Fitting an antibody to a fungal DUF3253 protein

The target is a DUF3253 domain-containing protein from leotiomyceta, possibly just one domain of it: MEEPRDILYSHLSNLLNTREYPKTICPSEVARALSRSDLDLLHAESWRDTMPSIRELVWAMRDAGEVEILQKGEVLENDVGLEQIKGPIRARKTQP

The starting binder is an antibody Fv: VH: EVQLVQSGAEVKKPGESLKISCKASGYIFTAYLIGWVRQMPGKGLEWMGIISSALGTTRYSPSFQGQVTISADKSISTAYLQWSSLKASDTAMYYCARLHILDKAFDYWGQGTLVTVSS VL: DIQMTQSPSSLSASVGDRVTITCQASQDIRKYLNWYQQKPGKAPKLLIYDASSLQTGVPSRFSGSGSGTDFTLTISSLQPEDIATYYCQQTKPHYPSTFGQGTKVEIK

Predicted structure:
């Protein structure tokens, strides 16, 4: 059985895997890619409702070393938390 | 039901290579990370490293960096731990365990693979 | 690296006793701490994650508390099936994870 949180992680992971380094993704690309079926399983009325959850996932993935987070083209320091950020962010898969 | 089934016990000589496996079932393999934990006879747990099943990215404990390779094949829902040249000090029980990116905890564990390395 | 030190190394207690095990981190790890139970010959089992969250299926006599550097696992009323070795684990972001050395709990 597919859990709602697995839907977002799957979409996010797929987009990250297909975006060639050093290119980045915007979290809203994940949200906008969700189907009506996905939104129903997530209990979301619109893709915008999923944005907080996607941001949490992005930070969790950074914490685990899976991605890096950028703002204005600069990689954020590892000690910068989700609550400290204002404005748009981007993410990309980490390289070895 | 979530299961992690590890490959069977191994008896090896120093210098031999080895690749042990951890086959996952009952959940979406790419939704979780897999970690490896060593337990030497009579000793505690040691975190060896993790792999993202979805992204293939790995992180290693400094003690194990360069000593082992962690890999995964998501087409068969299987993670691997491998050595190119075993040492007697590699004798231990090896566990795989899964971890959700949000929970950061090993919620399901494999049964363990006993590796014995002796001359 | 973040060192995790458990106390005591072993303890002996009677059925029904309140048991506490402590874990101290060498630096601030906020609430990034888990507790595991391992019975002889078995794989570890998750008890507590995020310092105080009880894993599904774990009896309510187990509880975790603390933040920062000092953490406690409490068994409110020790049962015979609680004989095991208990481990803490820190999962602070961007650090390699580490386990405490373990605390062996026995019935006297």

The site is mostly helical, taking in R5 to N17 on one stretch and E56 to A64 on another. Loop residues E2, G65, E66, N78 and T94 and the strand residue K93 complete it. Binder residues carry H: or L: for the heavy or light chain, and target residues have no prefix. Numbering is sequential along each chain and follows no antibody scheme. Every structure and binding outcome here is computed, and none is measured.

What does H:H100Y do in CDR-H3? Predicted affinity falls. The histidine packs against R5 and hydrogen-bonds to it. Tyrosine keeps the packing but bonds to the R5 backbone, while H:Y32 picks up a bond to R5. The larger ring may fit less comfortably, though the contacts show no obvious defect. The starting design stays.

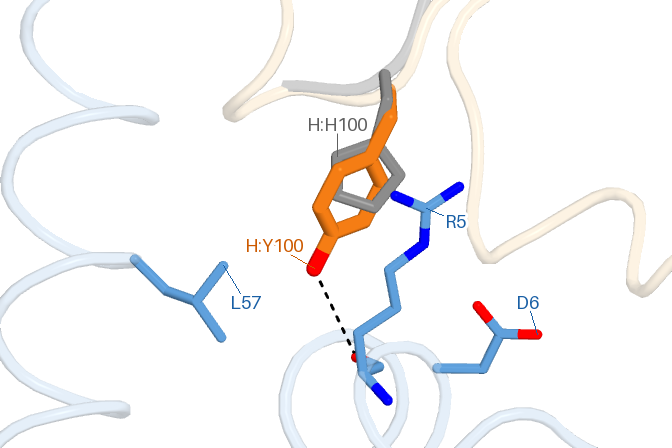
H:H100Y beside R5, D6 and L57, with the old side chain gray, the new one orange and target residues blue. Dashes in these pictures mark polar contacts in a single prediction; the discussion ignores those that don't recur across predictions.

How do H:I28N and H:T30M in CDR-H1 fare with H:L55N in CDR-H2? The predicted effect is strongly negative. Beforehand, H:I28 rests on E2, H:T30 grazes Y9, and H:L55 lies against S13, L16, M61, E66 and K93. The variant cannot be placed on the target reliably, so its contacts are unknown. Putting a small polar amide against greasy L16 and M61 is a plausible cause, but the three substitutions cannot be separated.

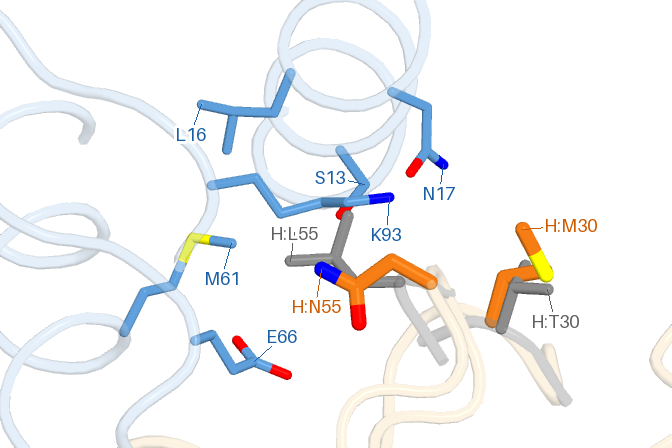
H:L55N and H:T30M, with the variant laid onto the earlier pose near S13, L16, N17, M61, E66 and K93.

What about H:T57Q in CDR-H2? Predicted affinity rises. Threonine only brushes E66 and T94, whereas glutamine hydrogen-bonds to the backbone of both. Its longer reach and terminal amide probably suit these loops, where main-chain groups are available as partners. H:A54 also settles against Y9, although backbone bonds from H:L55 to K93 and from L:H94 to D63 disappear. This becomes the best design so far.

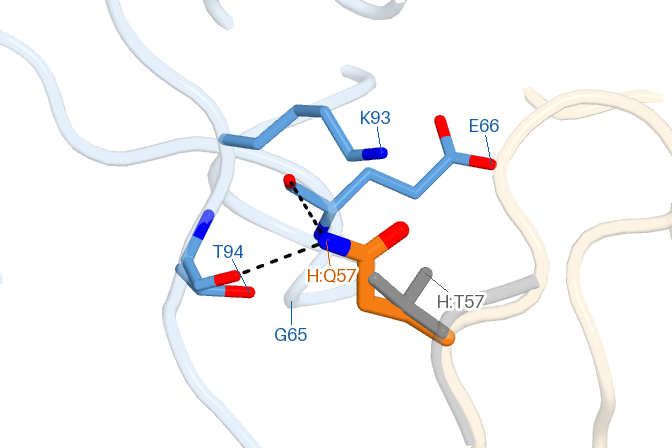
H:T57Q with G65, E66, K93 and T94.

What comes of pairing H:L55F in CDR-H2 with H:L102A in CDR-H3? The predicted effect is negative, and neither is carried forward. Phenylalanine keeps the leucine's current contacts with S13, L16, E66 and K93 and adds N17 and M61. At H:102, however, leucine lay against E56 and L57, and alanine merely skims R5 and A60. L:H94 also loses its contact with R62 and its bond to N78. The lost hydrophobic cover on L57 may outweigh anything the ring adds.

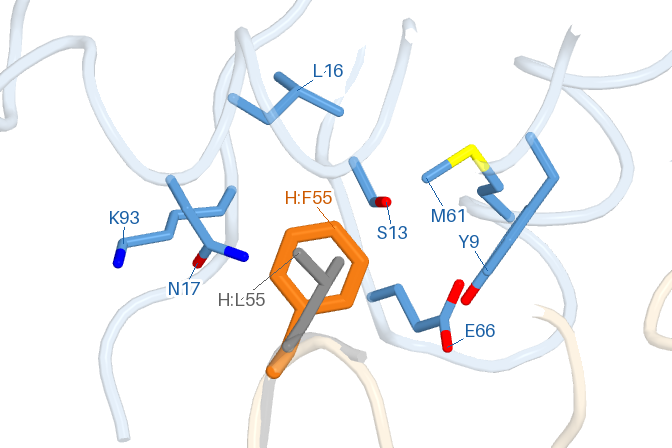
H:L55F among Y9, S13, L16, N17, M61, E66 and K93.

Does H:I28L in CDR-H1 make a difference? Predicted affinity is essentially unchanged. Both isomers pack against E2, so this contact near the target's N-terminus seems indifferent to where the side chain branches. Isoleucine stays.

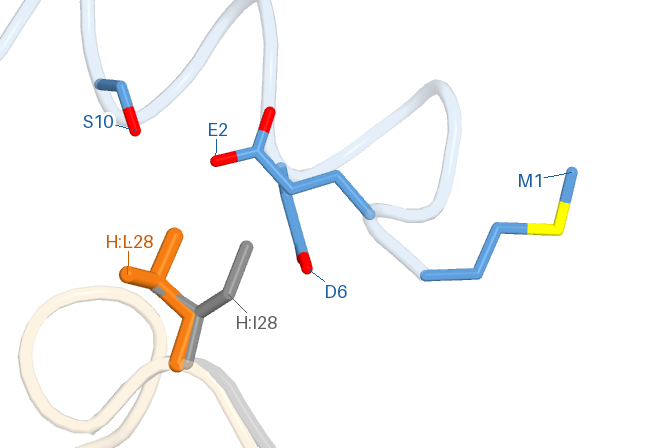
H:I28L near M1, E2, D6 and S10.

And if H:L55F comes with L:P93G in CDR-L3? This round, the predicted effect is positive, and both substitutions enter the best design so far. The ring again extends the leucine's footprint to N17 and M61, while glycine gives up most of the proline's contact with D63. H:Q57 gains packing on G65, H:R59 meets A64, and H:H100 loses its hydrogen bond to R5. A broad aromatic face over L16 and M61 is a reasonable explanation, though it is not tested alone. The result also points to H:L102A as the likely liability in the earlier pairing.

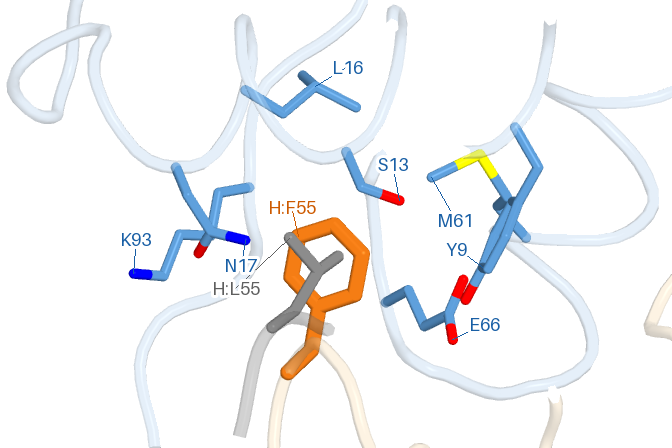
H:L55F surrounded by Y9, S13, L16, N17, M61, E66 and K93.

What happens with H:R59Y in CDR-H2, H:D103G in CDR-H3 and L:Y95W in CDR-L3? Predicted affinity falls sharply. H:R59 bonded to the D63 backbone and touched A64, and H:D103 formed a salt bridge with R5. Neither replacement holds a stable contact. Tryptophan at L:95 keeps the tyrosine's contact with A64 but loses D63. Removing the charge partner of R5 is a likely cost, although the weakened hold around D63 could matter too.

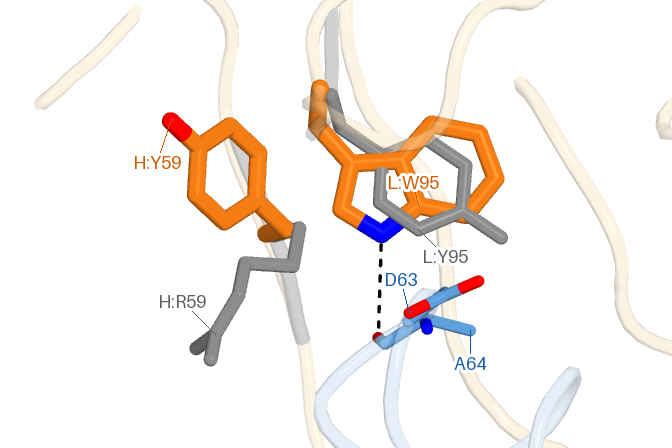
H:R59Y and L:Y95W near D63 and A64, with the old binder laid onto the new pose.

How does the design respond to H:A31V in CDR-H1, H:I101V in CDR-H3 and L:G93P in CDR-L3? Predicted affinity rises, and all three are kept. Alanine hardly reached D6 and Y9, and valine packs against both. At H:101, valine retains the isoleucine's contacts with Y9, A60, M61 and A64 despite being a carbon smaller. The restored proline rests on D63 again, and H:Q57 bonds to the backbones of E66 and T94 once more, while H:R59 loosens. The two valines may fit more snugly around Y9, but the gain belongs to the trio.

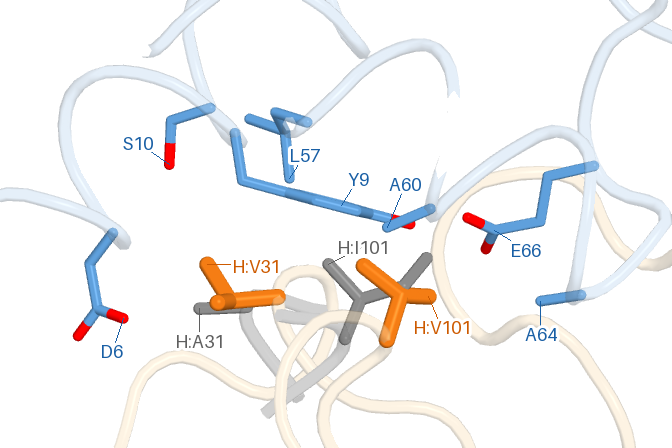
H:I101V and H:A31V with D6, Y9, S10, L57, A60, A64 and E66.

Where does H:Y32F in CDR-H1 lead when joined by H:I50V and H:R59L in CDR-H2? To a steep fall in predicted affinity. Phenylalanine lacks the tyrosine's hydroxyl, and the hydrogen bond to R5 goes. H:I50 and H:R59 had only glancing contacts around A64, and their replacements have no lasting ones. Packing also slips at E2, E66 and M61, suggesting that the combination disturbs the fit well beyond one bond.

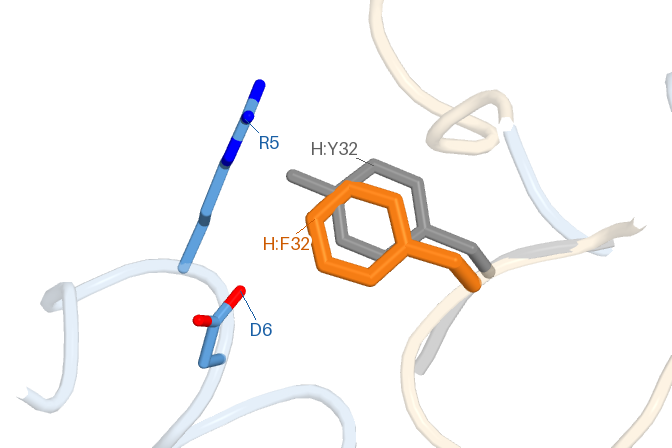
H:Y32F beside R5 and D6.

What about H:L33F in CDR-H1 with L:P93L in CDR-L3? The predicted effect is negative. Phenylalanine turns the leucine's faint contacts with A64 and E66 into real packing, and the new leucine at L:93 leans on A64 where proline touched D63. Meanwhile H:L102 leaves A60, and H:K104 loses a salt bridge with D63. Added bulk around A64 may push CDR-H3 out of place.

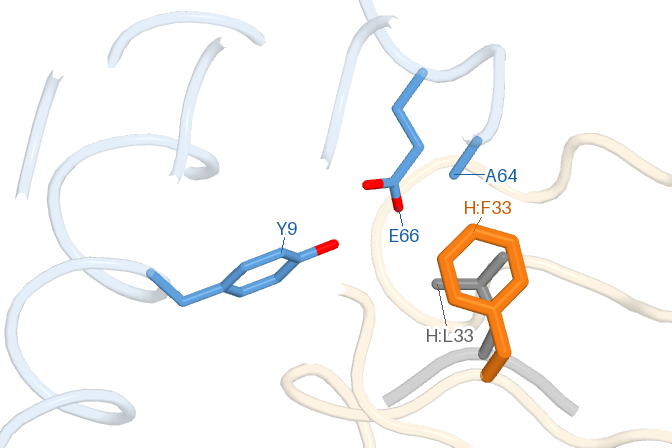
H:L33F near Y9, A64 and E66.

How do H:L33Q in CDR-H1 and H:I50F in CDR-H2 work together? Predicted affinity falls. Both positions previously made only light contact. Now glutamine hydrogen-bonds to E66 and phenylalanine packs on A64. But H:Q57 loses its bond to the E66 backbone, H:V101 comes off M61, and the salt bridge from H:K104 to D63 breaks. The new contacts appear to displace more useful ones.

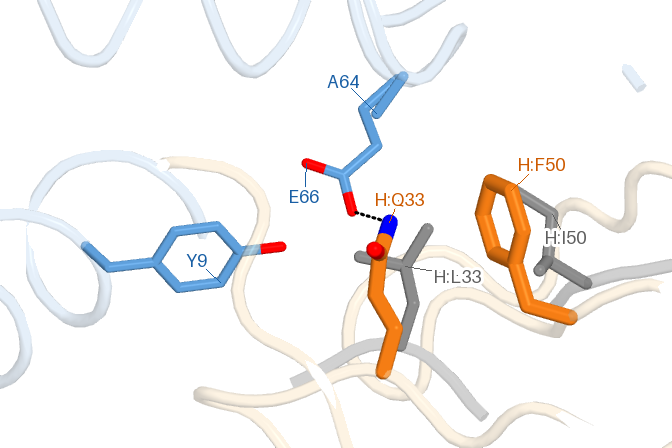
H:L33Q and H:I50F with Y9, A64 and E66.

What do H:I28Q and H:Y32F in CDR-H1 do alongside L:P93D in CDR-L3? Their predicted effect is negative. Glutamine abandons the isoleucine's contact with E2 and just grazes S10, and phenylalanine again gives up the bond to R5. Aspartate replaces the proline's neutral contact with a negative charge close to D63, where repulsion is expected. Each substitution has a plausible cost, and their shares are unknown.

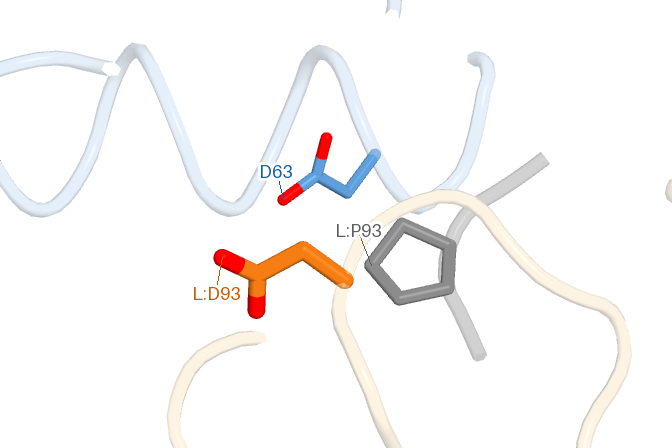
L:P93D next to D63.

And L:Y32E in CDR-L1 with L:H94K in CDR-L3? Predicted affinity falls. The tyrosine lightly touched D63, and glutamate makes no persistent contact. The histidine lay across R62, D63 and N78, while lysine keeps only N78. The H:K104 salt bridge is lost as well. A flexible lysine probably covers this surface less well than a flat ring, and glutamate may be unwelcome near acidic D63.

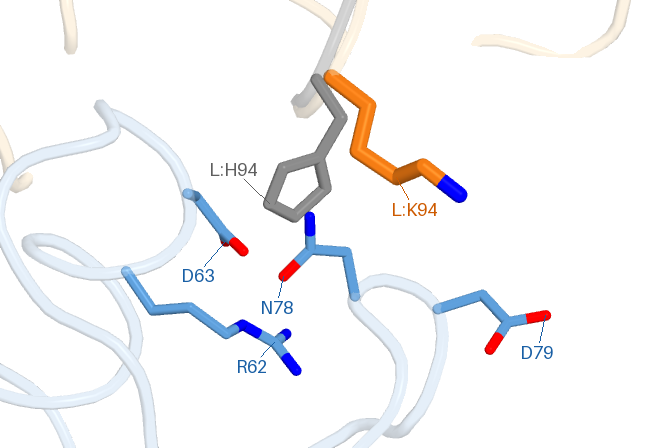
L:H94K near R62, D63, N78 and D79.

What follows from H:A54L in CDR-H2 plus H:V101L in CDR-H3? The predicted effect is strongly negative. Alanine packed on Y9 while its backbone bonded to N17, and leucine loses both and meets S13. At H:101, leucine keeps Y9, A60 and M61 but drops A64. The salt bridge between H:D103 and R5 also goes, along with packing on E2 and A60. One or both larger side chains may be prying the surfaces apart.

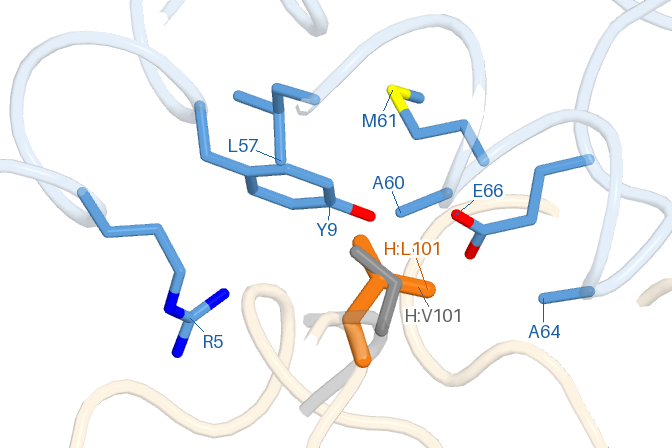
H:V101L among R5, Y9, L57, A60, M61, A64 and E66.

What does H:A54L do on its own? Predicted affinity again falls a long way. Leucine once more trades Y9 and the N17 bond for S13, while H:I28 leaves E2 and H:Q57 stops packing on E66. This substitution alone is enough for a large predicted loss, so the previous round says little about H:V101L. CDR-H2 probably sits too close to the helix here to accommodate a leucine.

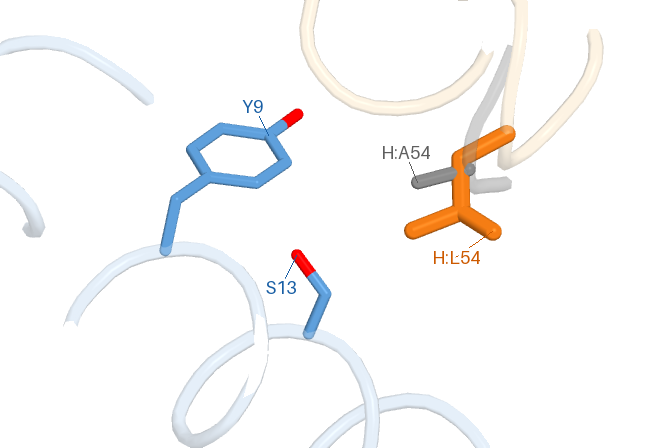
H:A54L beside Y9 and S13.

The best design overall carries H:A31V, H:L55F, H:T57Q and H:I101V, with the light chain back at its starting sequence. Its predicted affinity is far higher than at the start, and its interface is modelled with confidence: VH: EVQLVQSGAEVKKPGESLKISCKASGYIFTVYLIGWVRQMPGKGLEWMGIISSAFGQTRYSPSFQGQVTISADKSISTAYLQWSSLKASDTAMYYCARLHVLDKAFDYWGQGTLVTVSS VL: DIQMTQSPSSLSASVGDRVTITCQASQDIRKYLNWYQQKPGKAPKLLIYDASSLQTGVPSRFSGSGSGTDFTLTISSLQPEDIATYYCQQTKPHYPSTFGQGTKVEIK

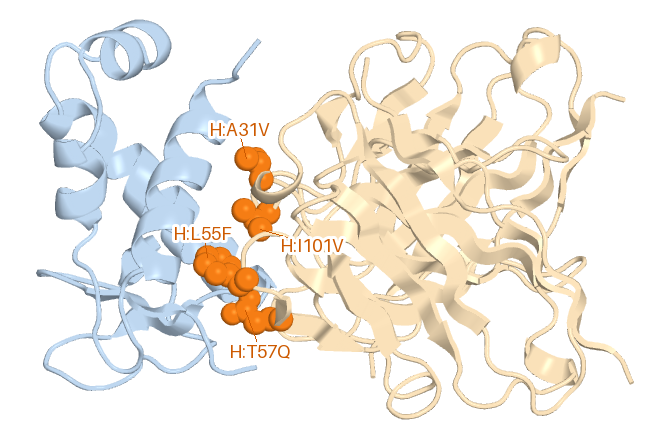
The final complex, with the target pale blue, the binder pale orange and side chains that differ from the start as orange spheres.

The predictions favor a hydrophobic center with closely matched side chains. That means compact valines at H:31 and H:101 around Y9, phenylalanine at H:55 over L16 and M61, and leucine at H:102 against L57 and A60. Substitutions tested alone give the firmest guidance: keep H:54 small, give H:57 a glutamine that reaches the E66 and T94 backbone, prefer histidine to tyrosine at H:100, and use either isoleucine or leucine at H:28.

Around that center, the favored design meets R5 with the H:Y32 hydroxyl and the H:D103 carboxylate, E66 with a hydrogen bond from H:S52, and D63 with the positive charge of H:K104 and packing from L:P93 and L:H94. The combined substitutions suggest, less firmly, avoiding a small polar residue at H:55, alanine at H:102, extra bulk around A64, acidic groups near D63, and anything that strips R5 of its partners.